# Nanobody mutations against an efflux RND transporter periplasmic adaptor subunit

Target, the adaptor subunit from Pseudomonadota: MANADRRWHSTHGVQLRRMWGIDIVSVRPVSSGYMLAFTYRVLDAKKAAPLMEKTNRPYLIDEVTGARLAVPAMENVGELRQAVAPQSDRNYYMIFGNPGKLVQPGGRVSVVIGNFRADGLTVD

Starting nanobody, numbered sequentially: QVQLQESGGGLVQPGGSLRLSCAASGRTFSIIMMSWFRQAPGKEREFVATAFAVGGRPFYADSVQGRFTVSRDNAKNTVYLQMNSLKPEDTAVYYCAILTIDSTGNFIEYWGQGTQVTVSS

Co-folded model of the target and the binder:
């Protein structure tokens, strides 16, 4: 039986590749669950470039509660993401704060970065 | 390959202060953040505070907000935890941890061996 993450990628992956030039790899807890790591692979650097723009502030939404989790941002220095020009066939990541472990494994989340939106992601 | 050494623990009276240090040594890939956790006997390990390697506001557990301050010395690859207004419930082994990312994009966590903090009258 295909796992839910693999099925999600097969039904949403065509649009993400076409519009944004990426595949989503995972959303997983790190730091004992107090942070969430969103990992994606760049397939087309030009299409993916907006995800790396510092003016496009990313956030993650817990779909059950509506809570918005932010990348912890410094006022004057880069965020906890790979804010560099993207290159094809490489994995990239963003780290979101998860205070109180609000989002748990198996939880359903959306990732929003400017006009980019990926809904229905399951936390590993 | 990476070693973490905590120091600064000890016995202190309620209302007192301690400053913990954690020095990272050895070769590592990119450090993302340095964190403090604690574990009291018979309890689960719990998050205390995080300092980010580049940018970001320090991030605290509710139970320590306003009493503890986490900071970094970038030149020494060292994170500190200043603990003020200590209470008996702060008694625990305090662990330092770092989150890194390797050249293939995998996250790796390293843990120190811990330093005992005891708050007792």
């Amino acid at each position: 039986m295909a796992n839910a993450d693999r099925r999600w990628h097969s039904t949403h992956g065509v649009q993400l590749r076409r519009m944004w030039g990426i595949d989503i790899v995972s959303v997983r807890p790190v730091s004992s669950g107090y942070m969430l790591a969103f990992t994606y692979r760049v397939l087309d650097a030009k299409k993916a470039a907006p995800l790396m723009e510092k003016t496009n502030r990313p956030y993650l939404i817990d779909e059950v509660t509506g809570a918005r989790l932010a990348v912890p941002a410094m006022e004057n220095v880069g965020e906890l993401r790979q804010a560099v020009a993207p290159q094809s066939d490489r994995n990239y990541y963003m780290i979101f704060g998860n205070p109180g472990k609000l989002v748990q494994p198996g939880g359903r989340v959306s990732v929003v970065i400017g006009n980019f939106r990926a809904d229905g992601l399951t936390v590993d | 390959q990476v070693q973490l050494q905590e120091s600064g623990g000890g016995l202190v009276q309620p209302g007192g202060s301690l400053r913990l240090s954690c020095a990272a040594s050895g070769r590592t890939f990119s450090i993302i953040m340095m964190s403090w956790f604690r574990q009291a006997p018979g309890k689960e390990r719990e998050f205390v505070a995080t300092a980010f390697a580049v940018g970001g506001r320090p991030f605290y557990a509710d139970s320590v907000q306003g009493r503890f301050t986490v900071s970094r010395d970038n030149a020494k690859n060292t994170v500190y935890l200043q603990m003020n207004s200590l209470k008996p419930e702060d008694t625990a082994v305090y662990y330092c941890a770092i989150l890194t990312i390797d050249s293939t994009g995998n996250f790796i966590e390293y843990w120190g061996q811990g330093t005992q903090v005891t708050v007792s009258s």

All structures and binding effects described here are computed predictions, not measurements.

Round 1. Would I32->D and I101->L be a step backward for this binder? Prediction: Yes, binding worsens greatly. In the starting design, I32 in CDR1 and I101 in CDR3 both rest against target Y93, but the variant has no reliable docked structure. Aspartate may suit that aromatic surface poorly, though leucine's different branching could also matter.

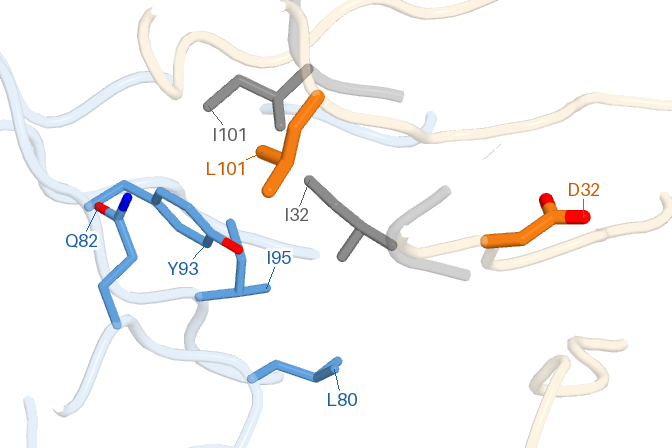
I32->D and I101->L near target L80, Q82, Y93 and I95, with old side chains gray, new ones orange and target residues blue. Here and below, any dashes link polar atoms that lie close in one sampled model; the text counts only contacts that most of the models share.

Round 2. Does the variant with F52->Y, G55->T and T104->D bind more tightly than the running best? Prediction: No; binding is weaker. In CDR2, F52 contacts target M35, P72 and L80, whereas Y52 contacts P72 and A73. T55 only grazes the target, and D104 in CDR3 loses a faint touch on target N91. Reduced hydrophobic packing may contribute.

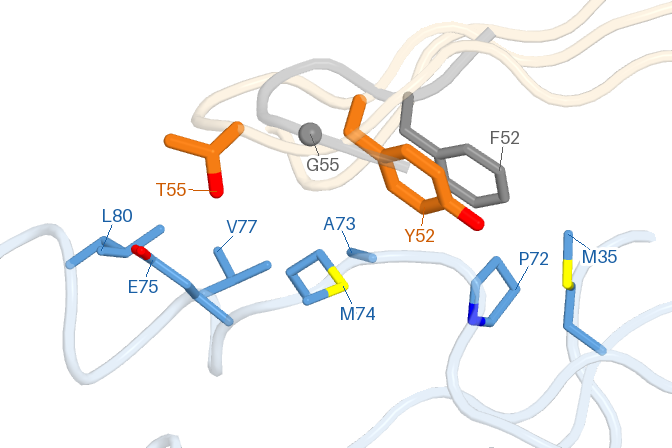
F52->Y and G55->T beside target M35, P72, A73, E75 and L80.

Round 3. Weaker or stronger: the binder with L99->F, I101->F and F107->L? Prediction: Much weaker. These CDR3 positions originally cover a nonpolar patch: L99 meets target V30, I101 meets Y93, and F107 spans V30, A37, Y93 and I95. The variant cannot be placed with confidence. All three replacements are hydrophobic, which suggests that shape matters too.

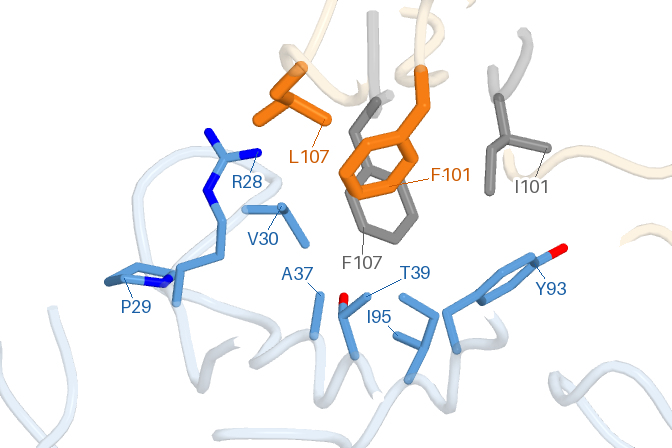
F107->L and I101->F, overlaid on the earlier pose, near target V30, A37, Y93 and I95.

Round 4. Would F59->E, I101->V and G105->A set this binder back? Prediction: No, they are a large step forward. CDR2 position 59 gives up packing on target M35 and P99 and just brushes P72 and A73. In CDR3, V101 retains target Y93, A105 reaches N91 where glycine had no steady contact, and T104 gains a backbone hydrogen bond to N91. Binder I32 also picks up target I95. A better-seated CDR3 is plausible, although no mutation is tested alone. This variant becomes the running best.

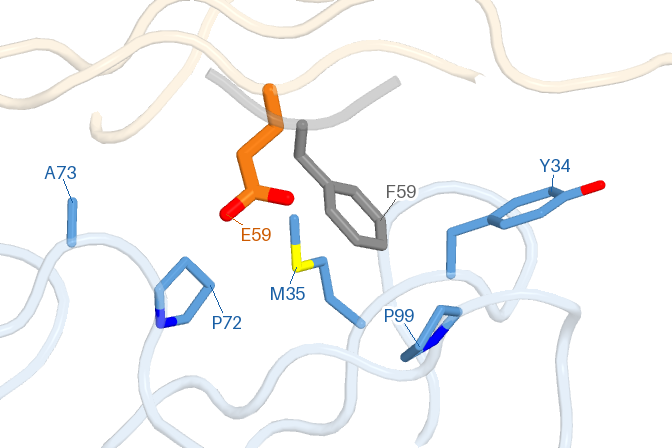
F59->E near target Y34, M35, P72, A73 and P99.

Round 5. Do L99->W and E109->T give tighter binding than the running best? Prediction: No; binding is far weaker. Both original CDR3 residues touch target V30, and E109 hydrogen-bonds to the backbone of target S31. No dependable pose emerges. Tryptophan may crowd the site, while threonine may be too short to make that bond.

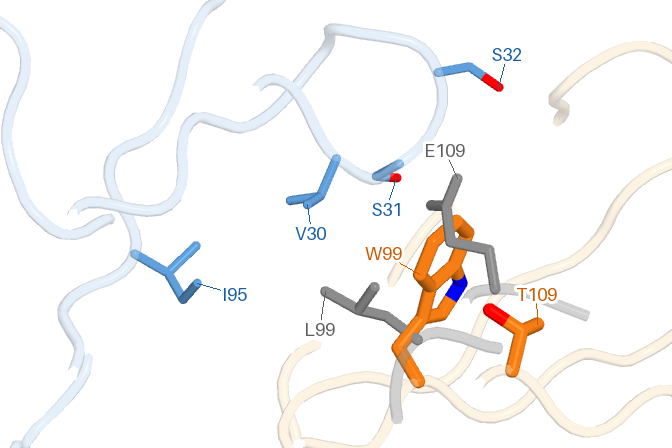
L99->W and E109->T beside target V30, S31, S32 and I95.

Round 6. Weaker or stronger: the binder with V54->I and E109->V? Prediction: Weaker by a wide margin. V54 in CDR2 lies against target E79 in the running best, while the variant's placement is uncertain. Valine at 109 cannot form a side-chain hydrogen bond to target S31. Two setbacks involving E109 hint that this bond matters, though each includes another mutation.

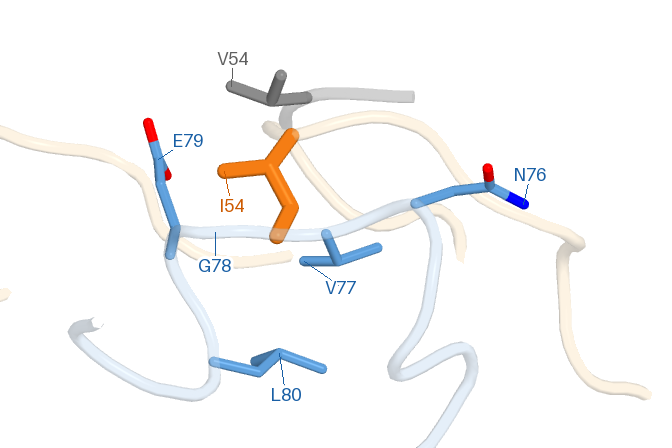
V54->I, overlaid on the earlier pose, near target N76, E79 and L80.

Round 7. Would F52->Y and L99->M be a step backward? Prediction: Yes, binding worsens. This time Y52 keeps target M35, P72 and L80 and adds A73. M99 still meets target V30, although binder I32 loses target I95. The contacts do little to explain the decline, but both variants carrying Y52 fare worse.

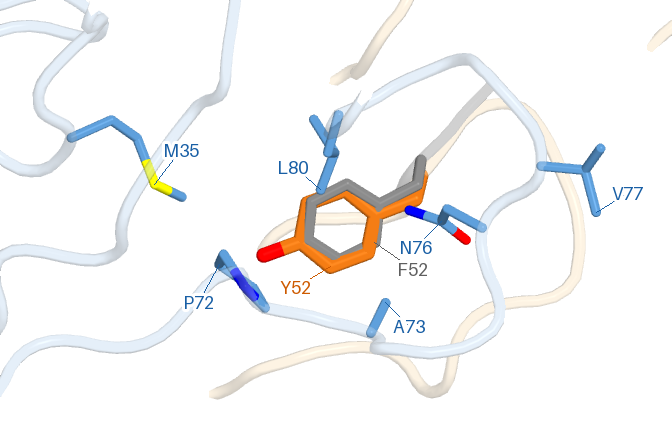
F52->Y among target M35, P72, A73 and L80.

Round 8. Does the variant with G56->N and A105->V bind more tightly than the running best? Prediction: Yes, it binds more tightly. N56 in CDR2 settles against target A73, which glycine only skims. In CDR3, A105 reaches just target N91, whereas V105 contacts T39, N91, Y92 and Y93. Its two extra methyl groups seem to fill space against these strands, though N56 may share the credit. Both mutations join the running best.

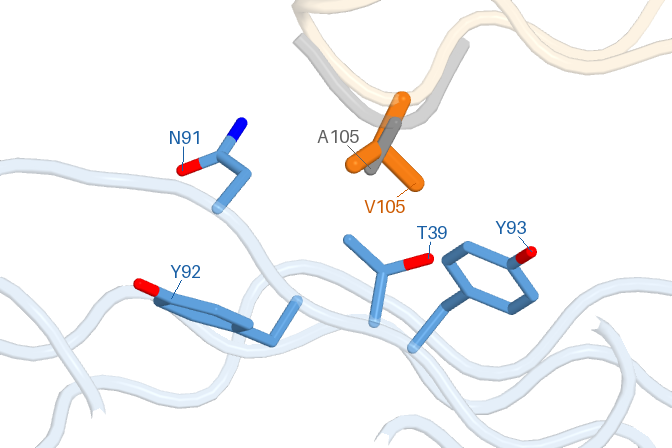
A105->V beside target T39, N91, Y92 and Y93.

Round 9. Weaker or stronger: the binder with N56->Q, E59->D and T104->I? Prediction: Weaker. Q56 keeps target A73 and adds a hydrogen bond to the N76 backbone, and I104 preserves the backbone bond to target N91. E59 packs against target P72 in the running best, but the shorter D59 only brushes M35. That loss may contribute, and an extra hydrogen bond is no guarantee of improvement.

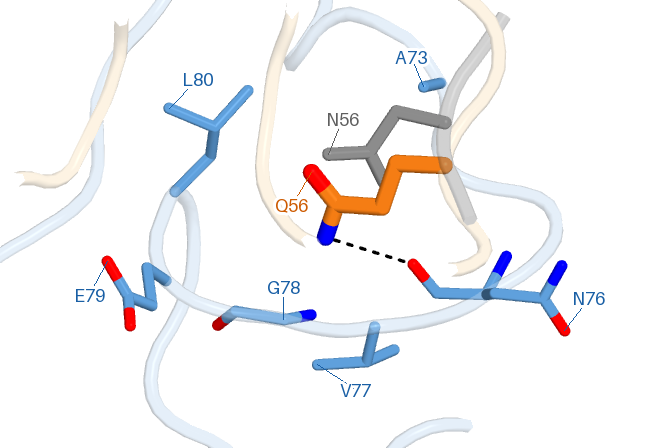
N56->Q near target A73, N76, E79 and L80.

Round 10. Would I31->G and E59->D be a step backward? Prediction: Yes, binding worsens sharply. Before the change, I31 in CDR1 grazes target E79 and E59 rests on target P72; afterward, no convincing complex forms in the model. Glycine may loosen CDR1, and aspartate may again fall short of P72.

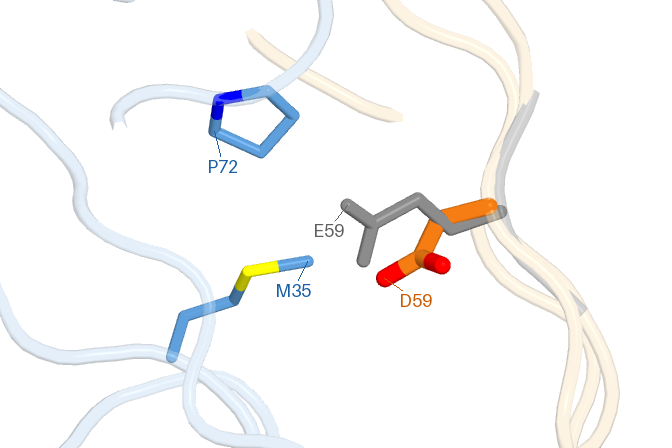
E59->D near target M35 and P72.

Round 11. Do T50->N and F52->R give tighter binding than the running best? Prediction: No; binding is weaker. In CDR2, N50 lightly touches target M35, where T50 has no steady contact. R52 keeps target P72 but loses M35 and L80. A flexible, charged side chain probably covers this nonpolar surface less well than phenylalanine.

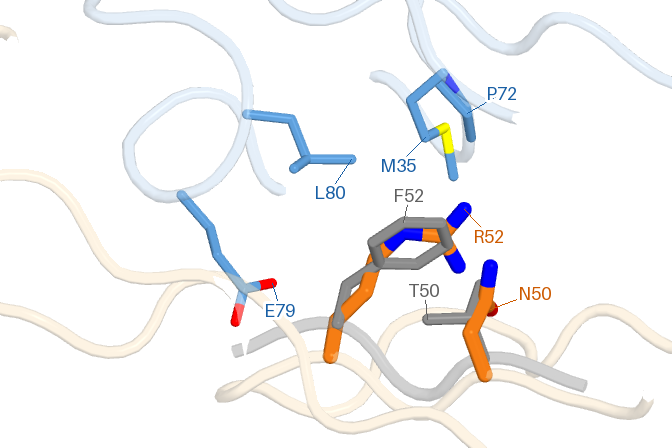
F52->R and T50->N near target M35, P72, E79 and L80.

Round 12. Weaker or stronger: the binder with S30->T, A53->D and F107->R? Prediction: Far weaker. In the running best, S30 in CDR1 skims target E79 and A53 in CDR2 packs against it. The variant lacks a reliable pose. D53 could repel E79, while R107 would put a charge on the hydrophobic patch that F107 covers.

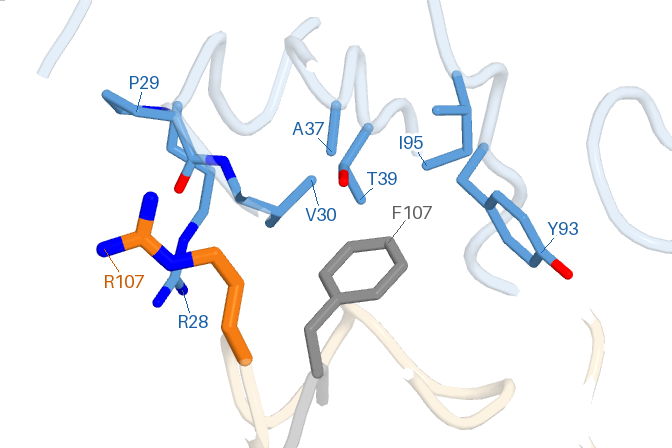
F107->R, overlaid on the earlier pose, near target V30, A37, Y93 and I95.

Round 13. Would V54->L, L99->N and V105->Y set this binder back? Prediction: Yes, by a long way. V54 only brushes target N76 in the running best, but L99 and V105 make firmer contacts, and the variant does not dock confidently. Asparagine is a polar partner for target V30, and tyrosine may be too large for valine's place beside target Y92 and Y93.

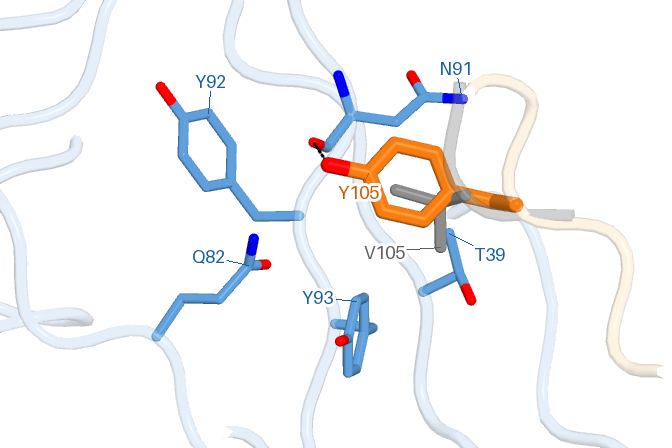
V105->Y beside target T39, Q82, N91, Y92 and Y93.

Round 14. Does the variant with M33->N and N56->G bind more tightly than the running best? Prediction: No; binding is much weaker. M33 in CDR1 ordinarily lies against target M35, and N56 against target A73, but the variant's position is unresolved. Earlier designs dock with G56, so suspicion falls mainly on replacing nonpolar methionine with short, polar asparagine.

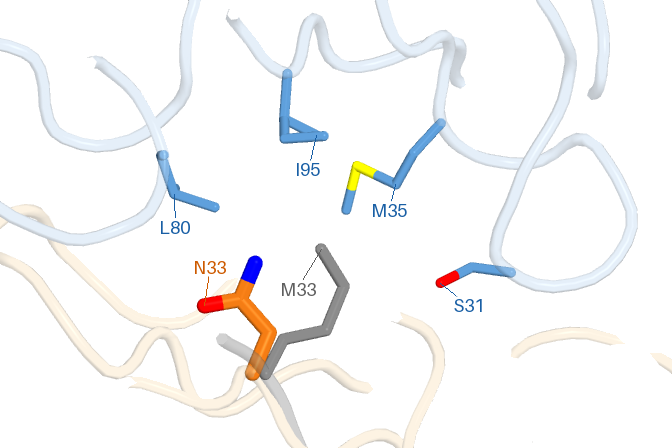
M33->N, overlaid on the earlier pose, near target S31, M35, L80 and I95.

Round 15. Weaker or stronger: the binder with I32->V and V105->A? Prediction: Weaker. V32 trades firm packing on target Y93 for glancing contacts with E79, L80, Y93 and I95. A105 retains only target N91. Although binder M33 gains target I95, both shortened side chains appear to leave Y93 less well covered.

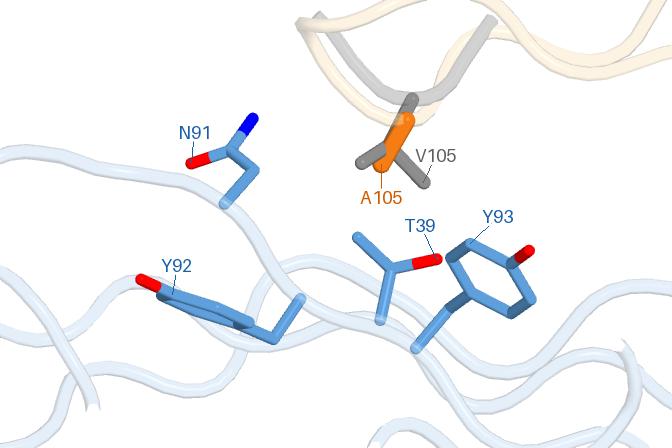
V105->A beside target T39, N91, Y92 and Y93.

Round 16. Would V101->D and F107->W be a step backward? Prediction: Yes, a large one. Both original CDR3 residues press against target Y93, and the variant yields no trustworthy pose. Burying aspartate there could be costly, and tryptophan may overfill the space around target V30, A37 and I95.

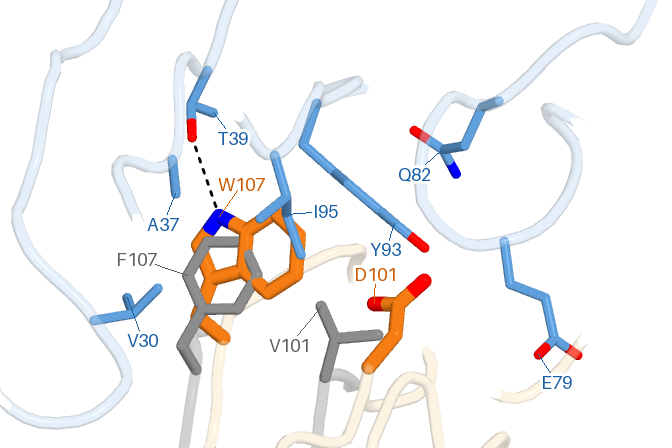
F107->W and V101->D near target V30, A37, Y93 and I95.

Round 17. Do M33->S, E59->F and V105->A give tighter binding than the running best? Prediction: No; binding is far weaker. The replaced residues contact target M35, P72 and the strands around N91, respectively, and no clear docking arrangement remains. F59 and A105 each occur in earlier docked designs, so the small, polar S33 is a likely contributor, though it is not isolated.

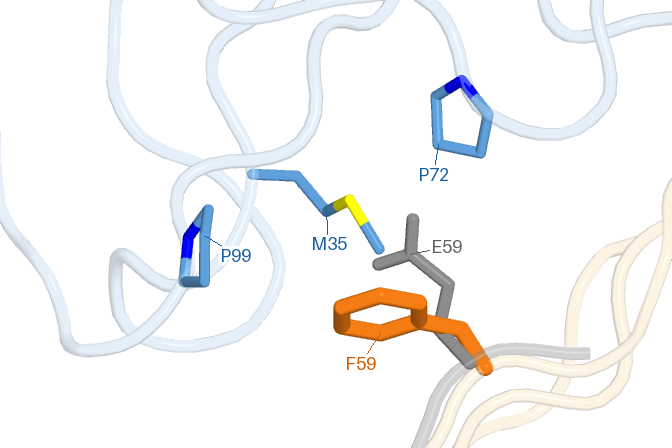
E59->F, overlaid on the earlier pose, near target M35, P72 and P99.

The best design comes from round 8 and carries G56->N, F59->E, I101->V and G105->V relative to the start. It is predicted to bind far better than the starting nanobody, with moderate confidence in the modelled interface.

Final sequence: QVQLQESGGGLVQPGGSLRLSCAASGRTFSIIMMSWFRQAPGKEREFVATAFAVGNRPEYADSVQGRFTVSRDNAKNTVYLQMNSLKPEDTAVYYCAILTVDSTVNFIEYWGQGTQVTVSS

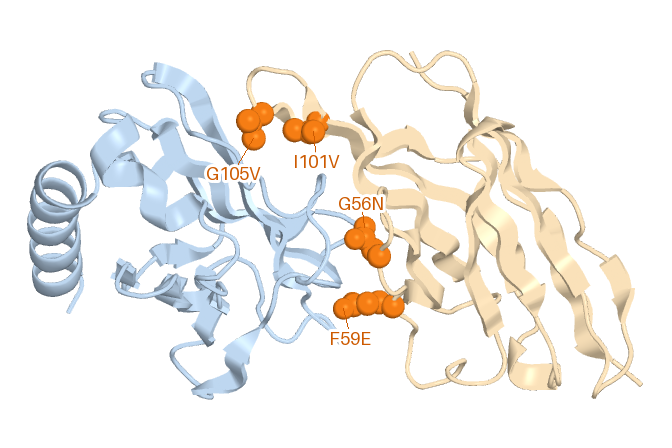
The final complex, with the target pale blue, the binder pale orange and side chains that differ from the start as orange spheres.

The predictions favor closely fitted hydrophobic side chains over the target's strands. Binder F107 spans target V30, A37, Y93 and I95, supported by L99 on V30 and by I32 and V101 on Y93. A compact, branched valine at binder 105 suits target T39, N91, Y92 and Y93. Nonpolar M33 and aromatic F52 cover target M35, with F52 extending to P72 and L80. Framework F37 and F47, never varied here, rest on target Y34.

Around this core, the models favor glutamate at binder 109 for its hydrogen bond to the target S31 backbone, along with backbone bonds from T104 to target N91 and G55 to target N76. Binder N56 and E59 lie against target A73 and P72.

The predictions argue against charged or small polar residues at binder 32, 33, 52, 99, 101 and 107, larger aromatics in the CDR3 contacts, tyrosine at 52, and shorter side chains at 59, 105 and 109. Because every round combines mutations, these single-position preferences remain inferences.